The target was an ABC transporter ATPase from Saprospira, or possibly a single domain of it.

Target sequence: MANFDAFSPNSRLWIYQGQRPFTAEEQAEWNPKLQAFASSWLSHQRQLKAWGGILQDYFVVLMVDEEQADASGCSIDKSVAFIKEMSQATGQDLFERMFFLYRNEEGQIEGLPSTDFAAAFAEGKIKADSPVFNNLVQTKAELESKWEIPLEESWHKNFV

Starting minibinder sequence: EEEEEEDDEDEEEARELMARVMEILFKRGNIEEAEEVIRMFDESDESAKELIKLLEKMLKELEQ

Folding the sequences together gives this model.
């Protein structure tokens, strides 16, 4: 499998998240499956330079270095189909985007539906500087610099 | 009443409208449009009143 760290900063990525952490058994099963998908992921019959894996127990990431071949609409549809299979198999909706993950005061990742998140913020449980996960980042460089950021710097602030 | 206080009220209304638009777009899987709305709201030089007009138009079209 291509090393995540070796991918270009401009590599394009897609992030999906669960509502609970993937179990150790789920990660042992699905990390190899994500790697296998990435290794066979084609665009216009060309092999994409791609990476797939689970990050921080909650997030499924697919990444393509487009220097060799660009992801096409059809190739993206195949990745969506793969993520749907994973979602069904693990019993988590990996396409849900109104479930907000943040780090609590102990540094552990917790999640809430957006309405409960707003209530937790109003109560002071979640603060303006609480880290949240901006899954709308589009490149490896953005993942490294803009993914886990304070609530006040993220689009999540608009829901509190 | 100062101009800044009026802008704060308009900004709150724009934020509420933006949240409603975002919720609809996310539920429909329109991620690129959602990112564009966020970028518009966070980076625009438009006044809050202009943002309200645009967001109300977007919301009306989405609720068709």
């Amino acid at each position: 499998m291509a090393n995540f760290d070796a991918f270009s900063p401009n590599s394009r990525l897609w992030i999906y998240q669960g509502q609970r952490p993937f179990t150790a058994e789920e990660q042992a099963e699905w990390n190899p499956k994500l790697q296998a998908f990435a290794s066979s992921w084609l665009s216009h019959q060309r092999q994409l330079k791609a990476w797939g894996g689970i990050l921080q127990d909650y997030f499924v990431v697919l990444m393509v270095d487009e220097e060799q071949a660009d992801a096409s609409g059809c190739s993206i549809d195949k990745s969506v189909a793969f993520i749907k299979e994973m979602s069904q198999a693990t019993g988590q909706d990996l396409f849900e985007r109104m479930f907000f993950l943040y780090r609590n005061e102990e540094g552990q990742i917790e999640g809430l539906p957006s309405t409960d998140f707003a209530a937790a913020f109003a109560e002071g449980k979640i603060k303006a500087d609480s880290p949240v996960f901006n899954n709308l980042v589009q490149t490896k460089a953005e993942l490294e610099s803009k993914w886990e950021i304070p609530l006040e710097e993220s689009w999540h602030k608009n829901f509190v | 009443e100062e101009e800044e206080e009026e802008d704060d009220e308009d900004e709150e209304e724009a934020r509420e409208l933006m949240a409603r638009v975002m919720e609809i777009l996310f539920k429909r899987g329109n991620i690129e449009e959602a990112e564009e709305v966020i970028r518009m709201f966070d980076e625009s030089d438009e006044s809050a009143k202009e943002l309200i007009k645009l967001l109300e138009k977007m919301l009306k079209e989405l609720e068709q």

The site on the target comprised loop residues D93, F95, E96, R97, M98, N135, L136 and Q138, together with helical residues E142, W155, K157, N158 and F159. Every verdict on binding came from a score for a predicted interface, so neither structures nor outcomes were measured.

Each step mutated the reference, meaning the best design so far. The first reference was the starting minibinder, which could not be placed on the target with confidence.

## Step 1: Position 26

The mutation F26→Y added a hydroxyl to a ring in binder helix 1 that had no reliable contacts. The variant ranked worse and was discarded. It too lacked a dependable pose, so contacts could not explain the difference.

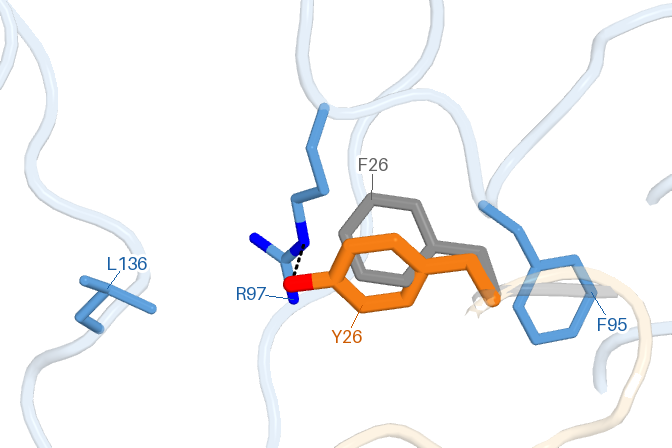
F26→Y near target F95, R97 and L136, with the old binder laid onto the new pose, the old side chain gray, the new one orange and target residues blue. Each close-up shows one of several predicted models, with close polar atoms joined by dashes; a bond that most other predictions lack is treated as absent in the text.

## Step 2: Position 19

A19→S made a small helix 1 residue polar, again where no contacts could be assigned. The ranking was essentially unchanged. The binder's placement remained uncertain, and alanine was retained.

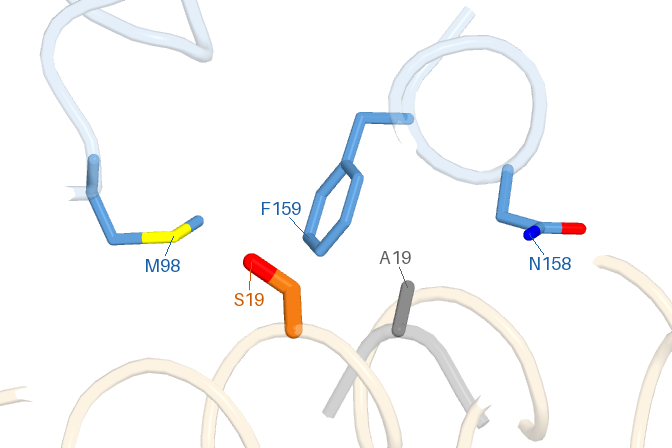
A19→S with target M98, N158 and F159.

## Step 3: Positions 33 and 41

In helix 2, E33→G removed an acidic side chain and F41→M exchanged a ring for a flexible chain. Neither original residue had an identifiable partner. The pair ranked far higher and became the reference.

The binder now had a defined pose, although G33 made no consistent contact and M41 only grazed target N158. The benefit may have been indirect, perhaps through helix packing, and could not be assigned to either mutation alone.

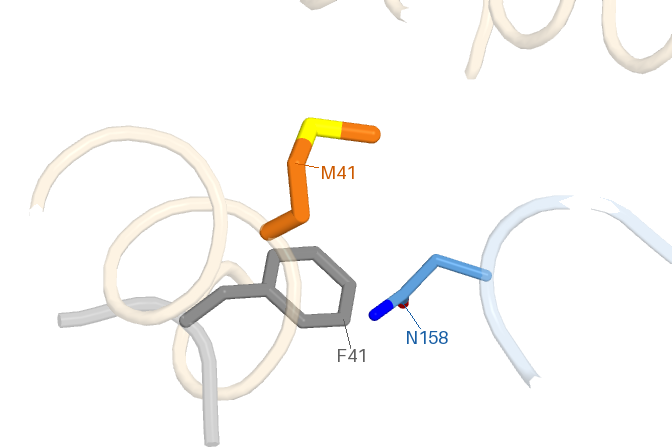
F41→M beside target N158.

## Step 4: Positions 26 and 31

F26→W enlarged a ring that now lay against target R97, M98, L136 and W155, while I31→V shortened a helix 2 residue touching target R97. The calculation strongly disfavored the combination, and it was dropped. No reliable pose remained. Tryptophan may have been too bulky, but the smaller valine could also have contributed.

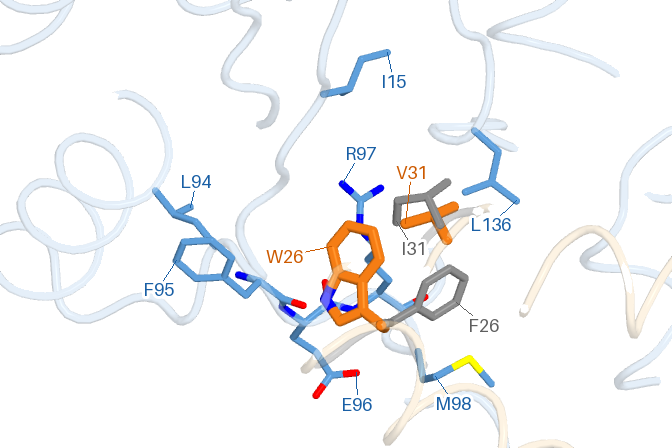
F26→W and I31→V overlaid on the earlier pose, near target F95, E96, R97, M98 and L136.

## Step 5: Positions 15, 26 and 35

This step combined R15→P, F26→Q and E35→T. Binder R15, in helix 1, rested on target F159 and V160; F26 occupied the patch around target M98 and W155; and E35, in helix 2, brushed target L136 and Q138.

The variant was far inferior by the score, so the reference stood. Its placement was uncertain. Proline tends to disrupt helices and glutamine is a polar substitute for a hydrophobic ring, but the effects were not separated.

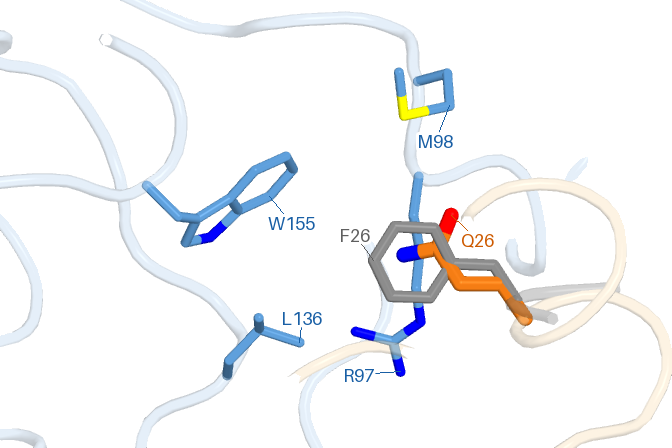
F26→Q overlaid on the earlier pose, among target R97, M98, L136 and W155.

## Step 6: Position 27

K27→R preserved the positive charge of a helix 1 residue that formed salt bridges with target D93 and E96. It ranked better and was carried forward.

Arginine kept those bridges and also packed against target F95, suggesting that its broad, flat guanidinium group suited acids bordered by an aromatic ring. Elsewhere, binder I31 shifted from target R97 to Q138, and binder M22 lost contact with target M98.

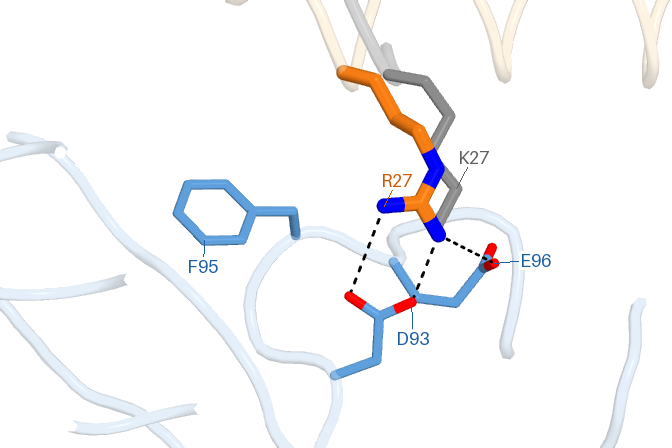
K27→R with target D93, F95 and E96.

## Step 7: Positions 15, 23 and 27

R15→Y, E23→Q and R27→Q neutralized charges along helix 1. R15 had touched target F159, E23 had sat near the similarly charged target E96, and R27 had engaged target D93, F95 and E96.

The result ranked far lower and was set aside. The binder no longer docked convincingly. Losing the salt bridges plausibly outweighed any relief of repulsion, though the change at position 15 may also have mattered.

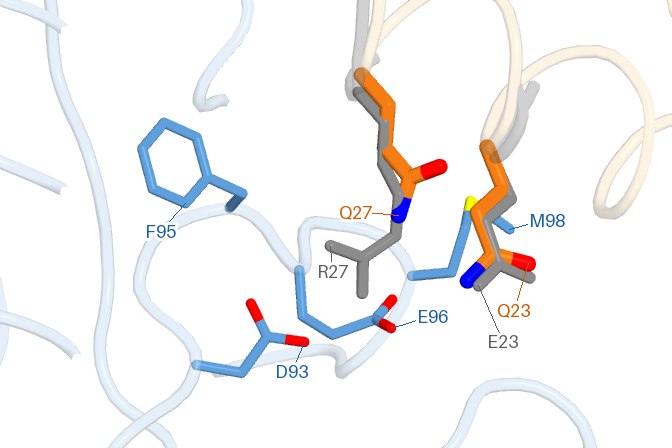
R27→Q and E23→Q overlaid on the earlier pose, near target D93, F95, E96 and M98.

## Step 8: Position 15

R15→D replaced the long, positive side chain lying on target F159 with a short, negative one. This was computed to be highly unfavorable, and arginine stayed. With no trustworthy pose, the cause was unclear, but aspartate may have lacked the reach to cover the ring, and it added charge to an already acidic binder.

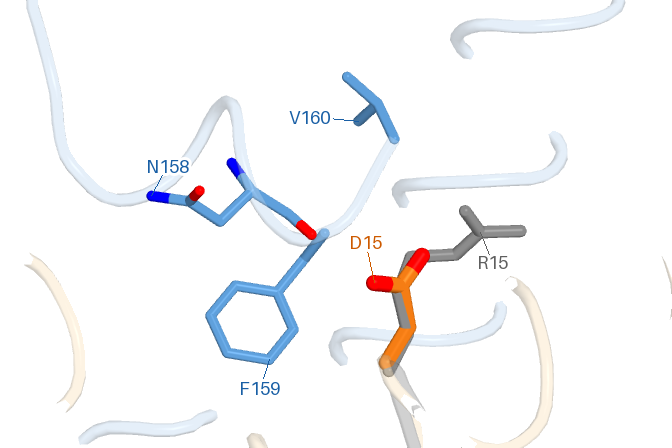
R15→D overlaid on the earlier pose, beside target N158, F159 and V160.

## Step 9: Position 18

M18→L introduced a branched side chain where helix 1 met target N158 and F159. The calculation favored it, making it the new reference.

Leucine retained only the contact with F159, while binder E35 settled against target L136. Being less flexible than methionine, leucine may have offered the ring a better-defined hydrophobic surface.

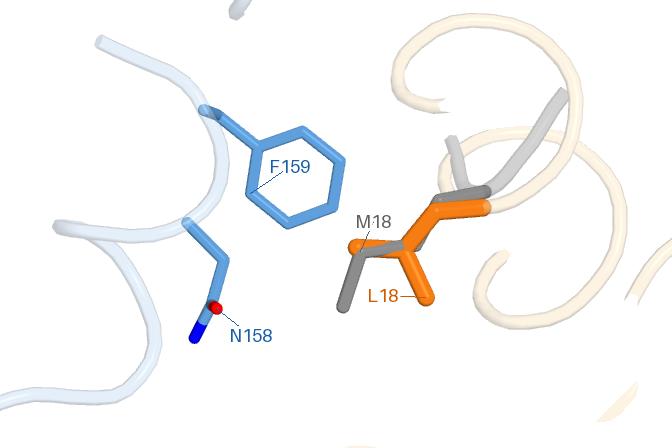
M18→L with target N158 and F159.

## Step 10: Position 26

F26→Y was now tested in a reference where the phenylalanine nestled among target R97, M98, L136 and W155. The variant ranked far worse and was not kept. The added hydroxyl alone cost the binder its defined pose, suggesting a snug site with little room or hydrogen-bonding opportunity at the ring's tip.

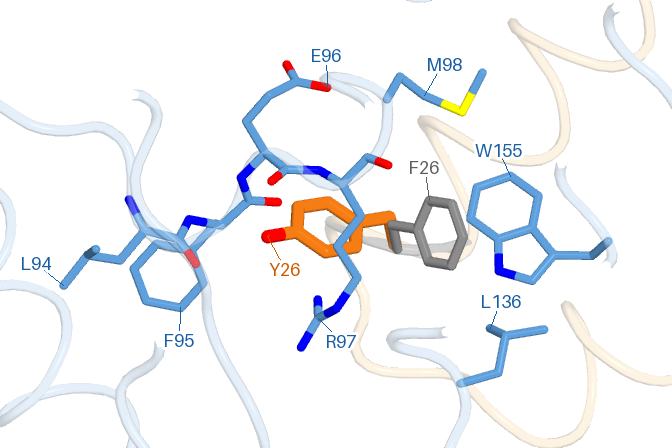
F26→Y overlaid on the earlier pose, with target residues including R97, M98, L136 and W155.

## Step 11: Position 42

D42→G removed a helix 2 side chain that formed a salt bridge with target K157 and a hydrogen bond with target N158. By the score it was greatly inferior, and D42 was retained. The complex could no longer be modelled reliably. Glycine could supply neither side-chain interaction and may also have loosened the helix.

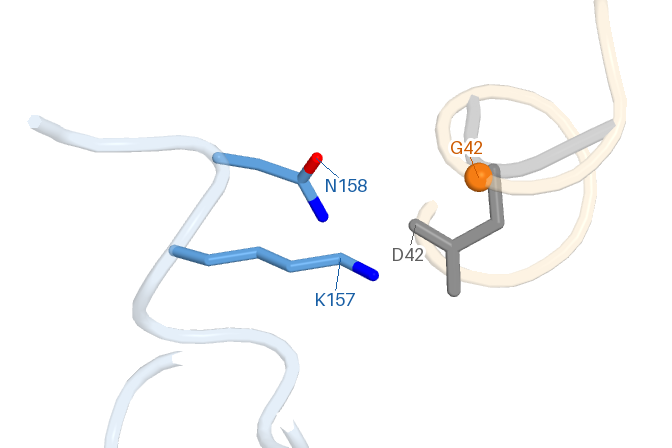
D42→G beside target K157 and N158.

## Step 12: Positions 27 and 32

R27→Q was paired with E32→Y. The arginine had bridged to target D93 and E96 and leaned on F95, whereas E32, in helix 2, only skimmed target Q138. The pair was strongly disfavored by the calculation, leaving the reference unchanged.

Q27 made no persistent contact, and Y32 remained marginal. Binder E35 gained a hydrogen bond to target Q138, while binder I31 lost its packing there. The missing salt bridges were the likeliest cause, although R27→Q was not tested alone.

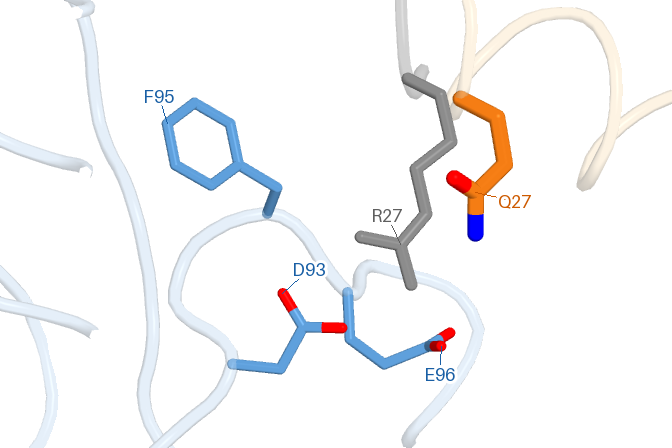
R27→Q with target D93, F95 and E96.

## Step 13: Positions 19, 26 and 35

A19→F, F26→L and E35→Y were made together. A19 had touched target F159, F26 had filled the patch around target M98 and W155, and E35 had lain on target L136, close to E142.

This design ranked far below the reference and was rejected. It had no credible pose. Crowding by the new rings and loss of the old one were both possible explanations.

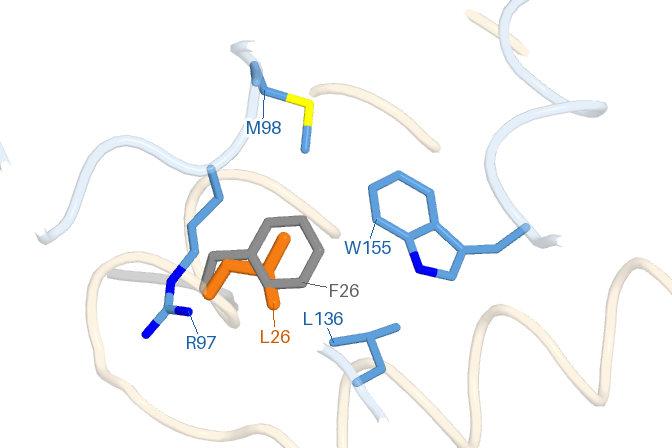
F26→L among target R97, M98, L136 and W155.

## Step 14: Positions 26, 31 and 35

F26→M, I31→Q and E35→D altered binder residues surrounding target L136. On the target, F26 also touched R97, M98 and W155, I31 touched Q138, and E35 lay near E142.

The combination was computed to be very unfavorable and was not adopted. Its position on the target was unresolved. The mutations may have eroded hydrophobic packing while leaving the charge repulsion in place.

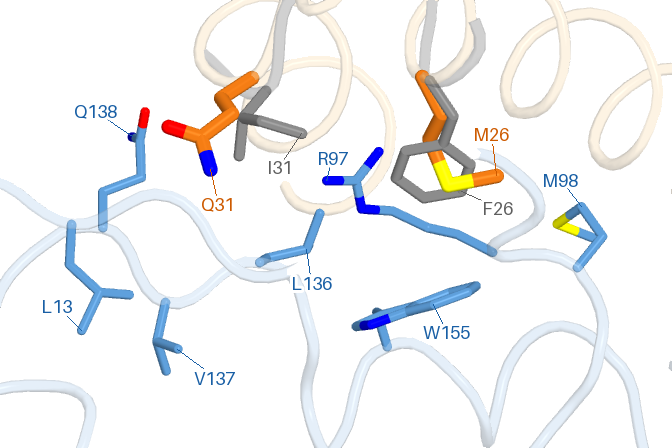
F26→M and I31→Q overlaid on the earlier pose, near target R97, M98, L136, Q138 and W155.

## Step 15: Positions 23, 35 and 46

E23→D shortened the acid near target E96, E35→K reversed a charge beside target L136 and E142, and E46→L changed a loop residue with no regular target partner. The variant was superior by the score and replaced the reference.

K35 packed against target L136 and Q138, hydrogen-bonded to Q138 and formed a salt bridge with E142. D23 remained near target E96, and L46 found no lasting partner. Binder R27 lost its packing on target F95, and binder D42 its hydrogen bond to target N158. Turning repulsion into attraction at position 35 was a plausible explanation, but no variant isolated it.

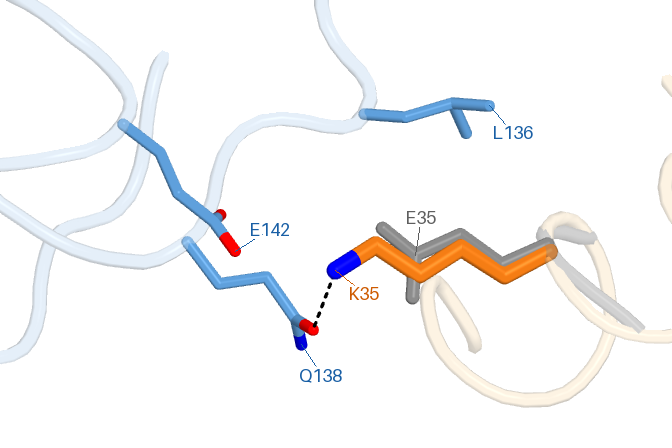
E35→K with target L136, Q138 and E142.

## Step 16: Position 34

A34→W placed a large ring in helix 2, where alanine had made slight contact with target L136. It ranked much lower, so alanine remained. No dependable pose emerged, possibly because tryptophan could not fit without displacing the helices or the target surface.

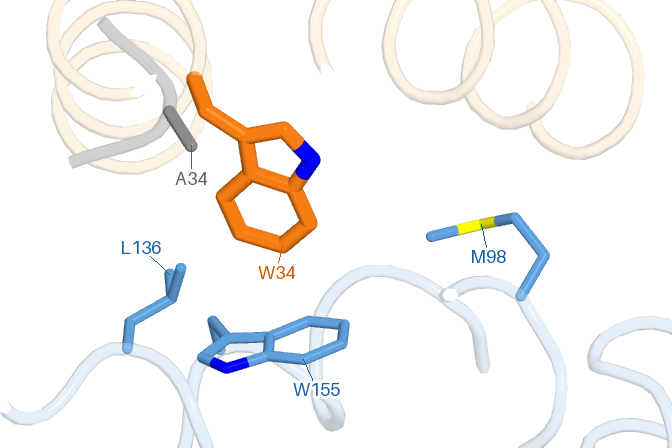
A34→W near target M98, L136 and W155.

## Step 17: Position 26

F26→Y was applied to the updated reference, whose F26 still contacted target R97, M98, L136 and W155. The calculation heavily disfavored it, and phenylalanine was kept. The pose again became uncertain, consistent with a site that accommodated the hydroxyl poorly.

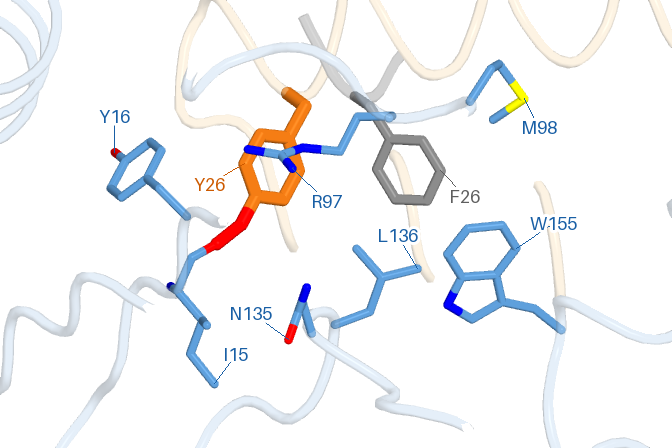
F26→Y with target residues including R97, M98, N135, L136 and W155.

## The resulting design

The best design was the reference established in step 15, carrying M18→L, E23→D, K27→R, E33→G, E35→K, F41→M and E46→L. It ranked far better than the start and had a confidently predicted interface.

Final sequence: EEEEEEDDEDEEEARELLARVMDILFRRGNIEGAKEVIRMMDESDLSAKELIKLLEKMLKELEQ

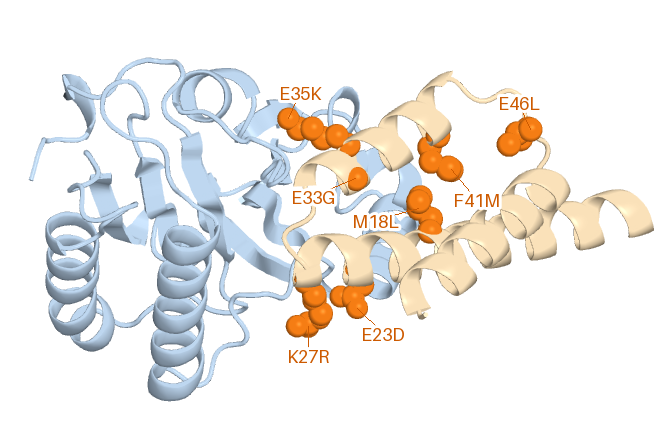
The final complex, with the target pale blue, the binder pale orange and side chains that differ from the start as orange spheres.

The predictions favored a hydrophobic center built around binder F26, set against target R97, M98, L136 and W155. Binder M22 and I38 added nonpolar packing on target W155, and I31 covered target L136 and Q138. Target F159 was met by the binder's long R15, branched L18 and small A19.

Around this center, the predictions favored complementary charges: arginine at binder position 27 for target D93 and E96, aspartate at 42 for target K157 and, on less direct evidence, lysine at 35 for target E142. G33 and M41 arrived together with a large gain that their contacts did not explain.

The clearest changes to avoid, by the calculation, were tyrosine at binder position 26, aspartate at 15, tryptophan at 34 and glycine at 42. Other replacements of F26, and glutamine at 27, were also disfavored, but were tested only alongside other mutations.